# Side-chain swaps in a minibinder against a phosphoesterase

The target is a phosphoesterase.

Target sequence: MKVRIGVLSDTHIPVAAREIPRKVLELLGGVDLIAHAGDILQLTVLEELQELAEVRAVYGNMDTHSVREKLPEIDAFEVQGFKIGIIHGSGPPPSGIESRIREKFDEVDVIIYGHSHSPKNEIINDVLFFNPGSPTCRVFAPCNSFGILTIDKEIRGKIIKI

Starting binder: MKEEVIRELEKLKEPAIKVLYEFIREKREEGDSEEMLKLRIEYYFRELESRAQDLKYNLQEKYGVSDEEFKKHFEKVKKRYYEKFRRESQ

All structures and binding outcomes here are computed predictions, with no experiment behind them.

## S50K/D54H

On binder helix 2, S50 grazes target N61, while D54 lightly touches target G91, P93 and H115. In terms of predicted binding, S50K/D54H is a large step backward from the starting design, which remains the current lead. The mutant cannot be placed reliably on the target, so contacts cannot show which swap is responsible.

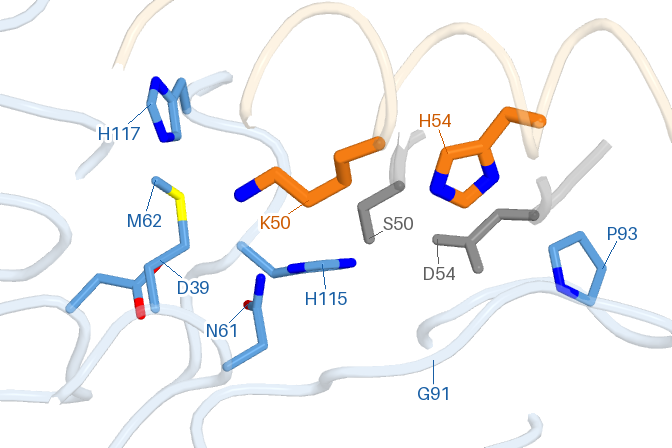
S50K/D54H near target N61, G91, P93 and H115, with old side chains gray, new ones orange and target residues blue. The close-ups each come from a single predicted structure, whose polar contacts are dashed; some don't hold up in repeat predictions, and the text doesn't count them.

## D54N

This swap removes the charge from binder D54, beside target G91, P93 and H115. Following D54N, the complex shows impaired binding in the prediction. N54 only brushes target P93 and H115, and binder Y43 loses its hydrogen bond to target H12 and its packing against M62. The acid may help seat helix 2.

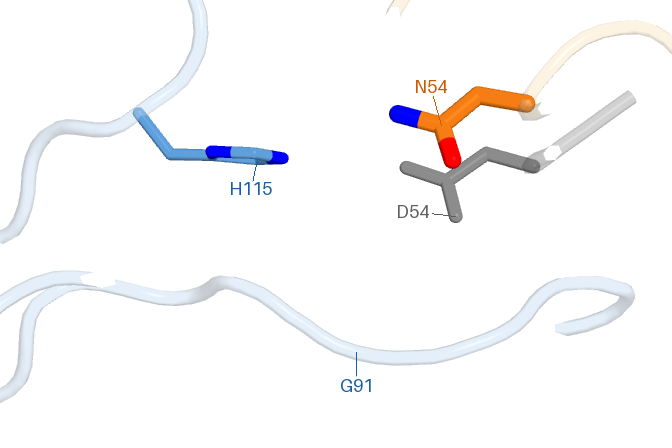
D54N beside target G91 and H115.

## R40V

Binder R40, on helix 2, rests against target V15 and hydrogen-bonds to its backbone, close to the target's positive R18. Set against the current lead, R40V is predicted to bind about equally well and is not kept. Valine retains the packing, and losing the hydrogen bond may be offset by relief from charge repulsion.

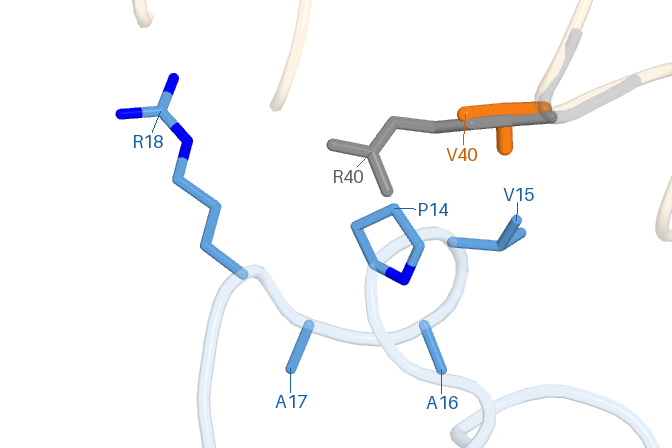
R40V beside target P14, V15 and R18.

## Y57W

Farther along helix 2, binder Y57 lies against target P93. For modelled binding, Y57W is an improvement and becomes the current lead. Tryptophan spans target G91, P92 and P93, and binder R51 gains a hydrogen bond to the backbone of target S116, although binder Y43 loses its bond to H12. The broader ring probably covers this glycine- and proline-rich loop more fully.

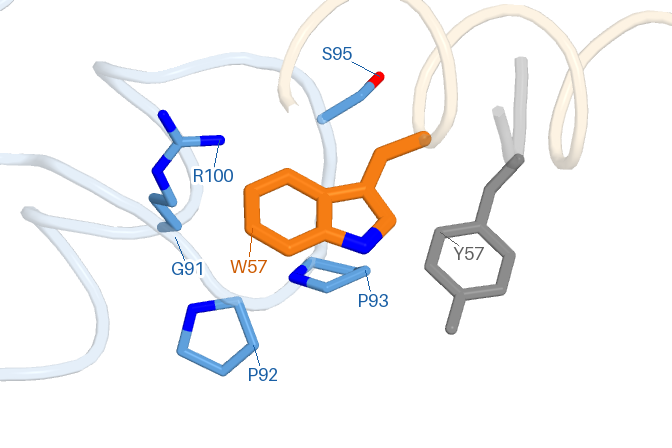
Y57W with target G91, P92, P93, S95 and R100.

## E47L

Binder E47, on helix 2, touches target F140 and sits near the similarly charged D39. After E47L, predicted binding is essentially unchanged, and the current lead stays. Leucine meets target H117 and F140, and binder Y43 regains its bond to H12. Shedding the charge looks favorable, so the contacts do not readily explain the tie.

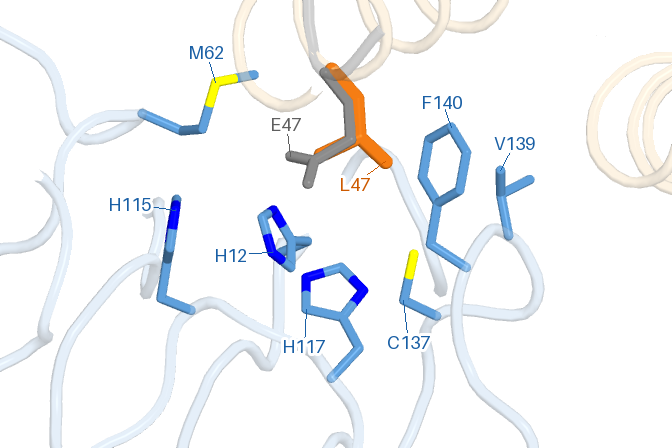
E47L among target M62, H117, V139 and F140.

## S50Y

In the current lead, binder S50 hydrogen-bonds to target N61. The S50Y mutant is predicted to bind far worse and is dropped. Tyrosine presses against target N61 and M62 without that bond, while binder W57 loses contact with target G91. A bulky ring here may push helix 2 out of position.

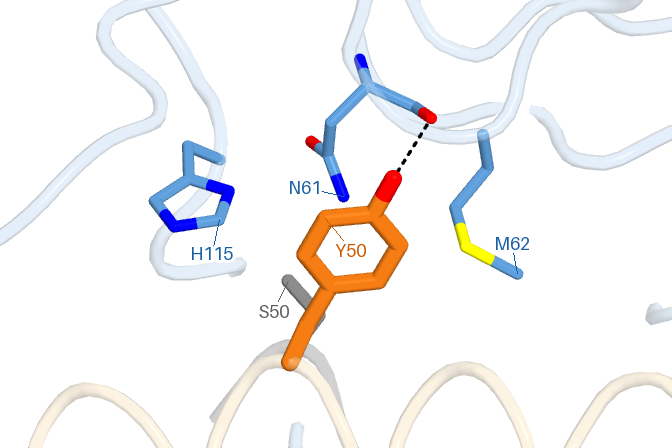
S50Y beside target N61, M62 and H115.

## R46M

Binder R46, on helix 2, leans on target M62. In computed binding, R46M is neither a gain nor a loss, so arginine stays. Methionine touches the same residue, suggesting that this contact does not need a positive charge.

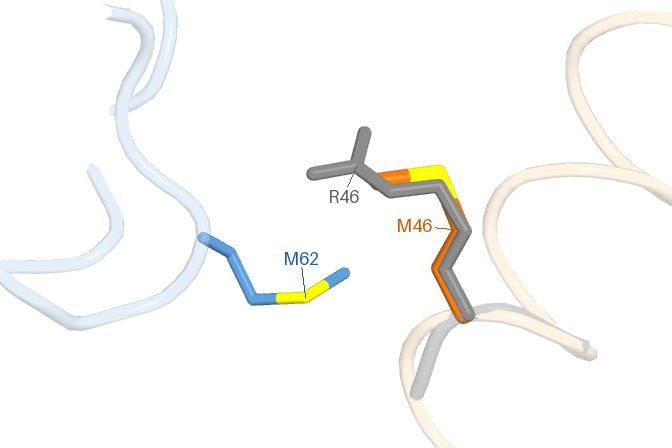
R46M beside target M62.

## K13F/E47L

Binder K13, on helix 1, has no lasting contact with the target, while E47 touches target F140 near D39. Following K13F/E47L, the complex shows improved predicted binding, and both swaps enter the current lead.

L47 nestles against target M62, H117 and F140, but F13 finds no steady partner. Since E47L alone is neutral, K13F appears to contribute, by itself or together with leucine. Its contacts do not reveal how.

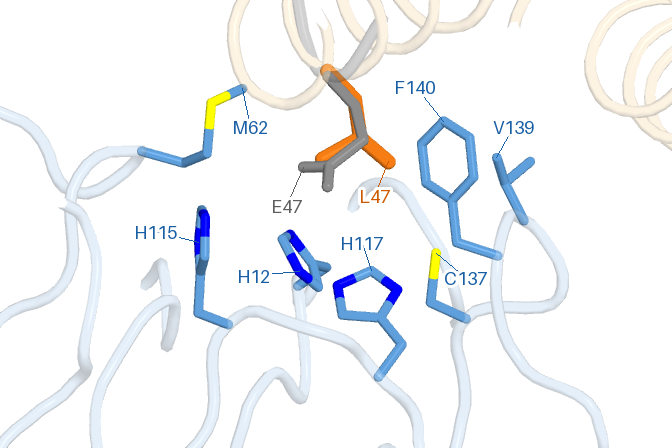
The E47L swap of K13F/E47L, with target M62, H117 and F140.

## F23R/L48S

Binder F23, on helix 1, contacts target A16 and R138, and binder L48, on helix 2, contacts target F140. Compared with the current lead, F23R/L48S is predicted to bind worse and is set aside. R23 hydrogen-bonds to the backbone of target A16 but brings positive charge beside R138, while S48 scarcely reaches F140. Repulsion, lost hydrophobic packing or both could be responsible.

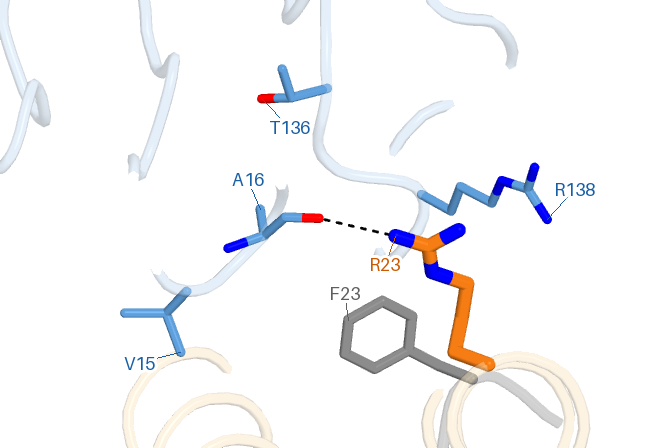
F23R near target A16 and R138.

## F23V

This swap replaces the binder ring lying against target A16 and R138 with a small branched side chain. In terms of predicted binding, F23V improves on the current lead and is carried forward. Valine keeps only the R138 contact, and nothing is gained elsewhere. A compact, uncharged residue may fit more easily, though the contacts alone do not explain the benefit.

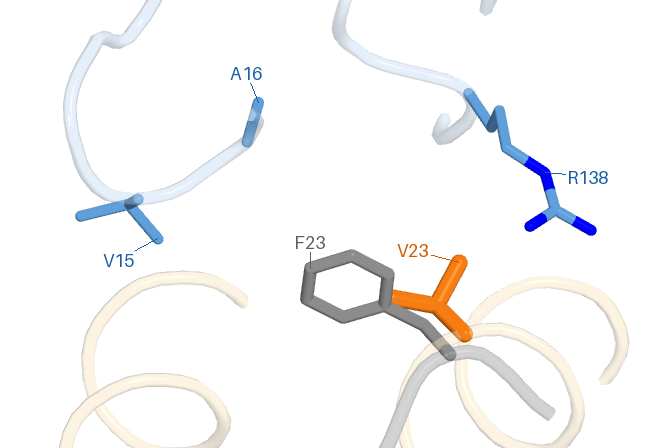
F23V near target V15, A16 and R138.

## L47S

Binder L47 now sits among target M62, H117, V139 and F140. With L47S, the modelled complex shows severely impaired binding, so leucine stays. Serine reaches only F140, and binder W57 loses touch with target S95 and R100. A small polar side chain probably leaves this largely hydrophobic pocket underfilled.

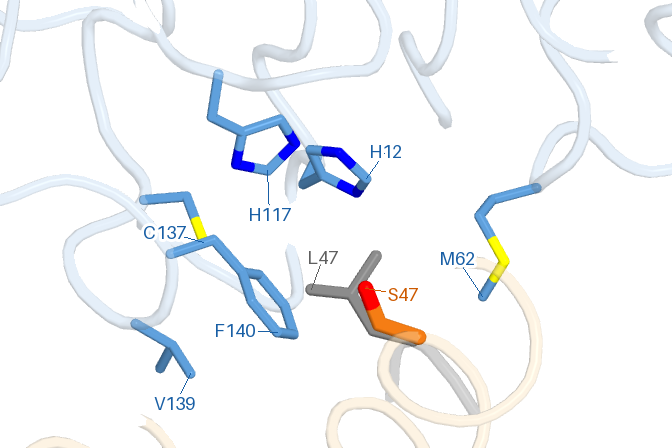
L47S among target M62, H117, V139 and F140.

## R46L

Binder R46 still rests on target M62. The R46L mutant's predicted binding is about equivalent to that of the current lead, and the swap is not adopted. Leucine hardly reaches M62, which suggests that this position's contact contributes little.

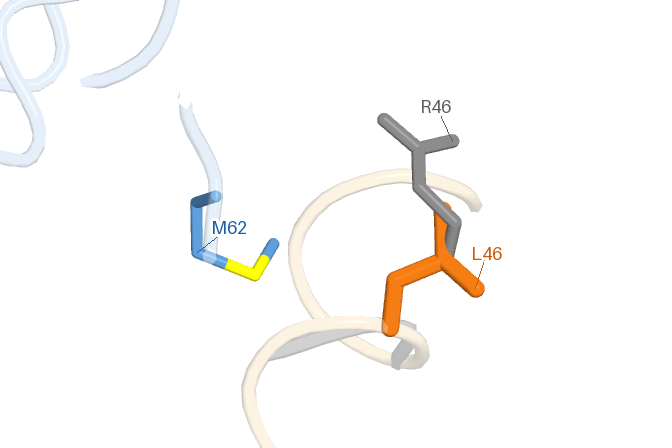
R46L beside target M62.

## R46E/L47K

Both of these binder residues touch target M62, and L47 also meets H117, V139 and F140. For computed binding, R46E/L47K is a large step backward and is discarded. E46 keeps its contact, while K47 forms a salt bridge with target D39 but gives up H117 and V139. Burying lysine may cost more than the bridge repays, although the charge reversal at position 46 could also contribute.

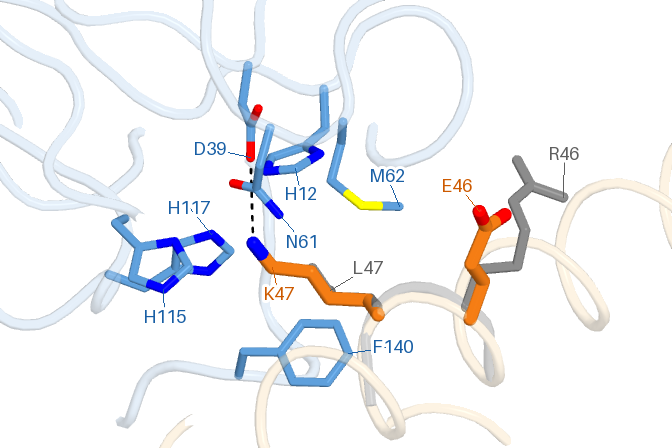
R46E/L47K with target D39, M62, H117 and F140.

## L12R/E61I

Binder L12, on helix 1, touches target F140. Binder E61, on helix 2, hydrogen-bonds to the backbone and side chain of target S95. Following L12R/E61I, predicted binding falls sharply, and neither swap is kept. Neither new residue holds a steady target contact, and binder W57 slips off target G91 and P92. Losing the hydrophobic contact, the polar anchor or both may explain the drop.

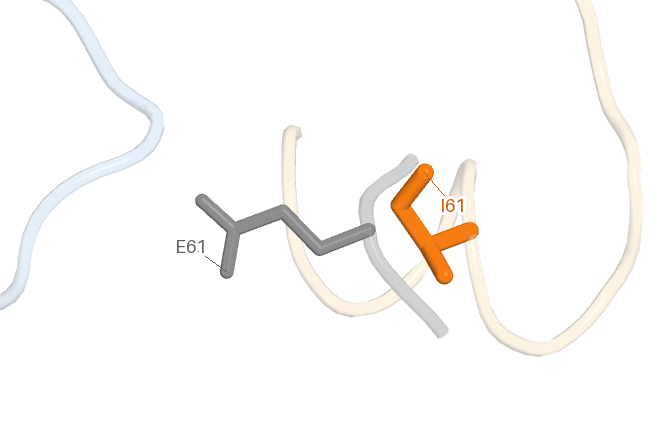
E61I with the old binder overlaid on the new pose and no target residue near enough to draw.

## E22Y

Binder E22, on helix 1, only skims target R138. Against the current lead, E22Y is predicted to bind about the same and is left out. Tyrosine makes equally little contact, as expected of a position at the rim of the interface.

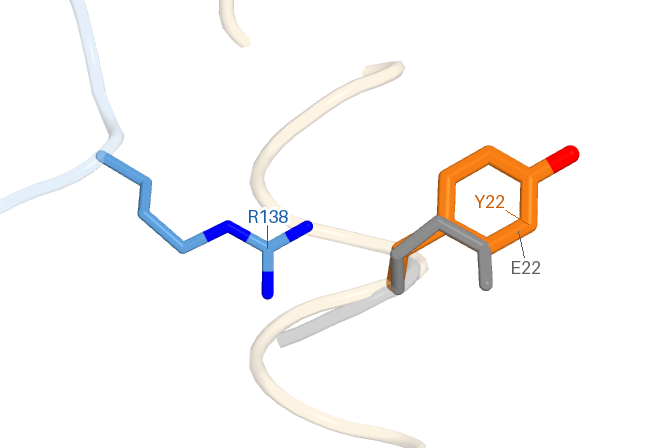
E22Y near target R138.

## Y43W/L47F

Binder Y43, on helix 2, hydrogen-bonds to target H12 and lies against V15, L41 and M62. One turn away, binder L47 fills the pocket beside target F140. In terms of predicted binding, Y43W/L47F is a major setback, and the current lead stands.

W43 keeps the packing but loses the hydrogen bond, while F47 trades target M62 for H12 and C137. Binder D54 also loses its salt bridge to target R100. Two enlarged neighbors may shift the helix, though their effects cannot be separated.

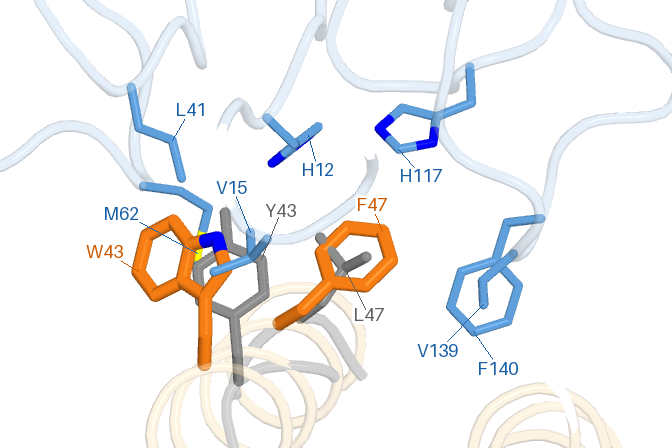
Y43W/L47F with target H12, V15, L41, M62 and F140.

## What this target wants from a binder

The best design of the series carries K13F/F23V/E47L/Y57W and is predicted to bind far better than the start, with a confidently modelled interface.

Final binder: MKEEVIRELEKLFEPAIKVLYEVIREKREEGDSEEMLKLRIEYYFRLLESRAQDLKWNLQEKYGVSDEEFKKHFEKVKKRYYEKFRRESQ

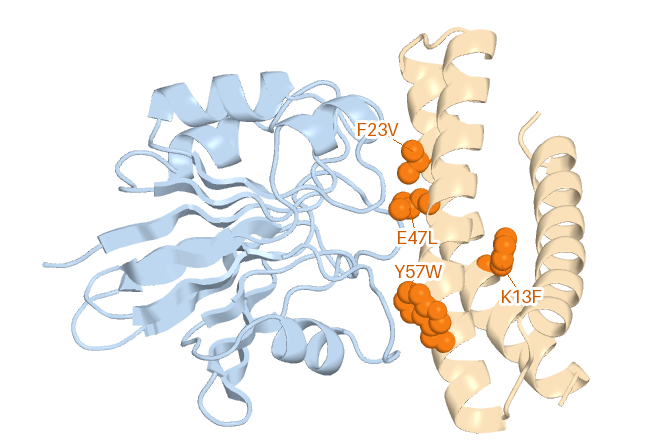
The final complex, with the target pale blue, the binder pale orange and side chains that differ from the start as orange spheres.

The predictions favor a broad aromatic at binder position 57, covering the target's G91–P93 loop, and a small nonpolar residue at 23, beside target R138. At 47 they favor leucine against target M62, H117, V139 and F140, although its advantage over glutamate appears only alongside binder F13. Binder L12, A16 and L48 complete the hydrophobic surround of target F140.

Around this packing, the favored design keeps polar links from binder to target: Y43 to H12, S50 to N61, R51 to the H115 and S116 backbone, D54 to R100 and H115, E61 to S95, and E26 to R138. Binder positions 22, 40 and 46 tolerate the single swaps tried, without benefit.

The predictions disfavor serine at binder position 47, a bulky ring at 50 and asparagine at 54. Paired swaps also warn, less specifically, against putting positive charge in place of hydrophobic contacts or enlarging positions 43 and 47 together.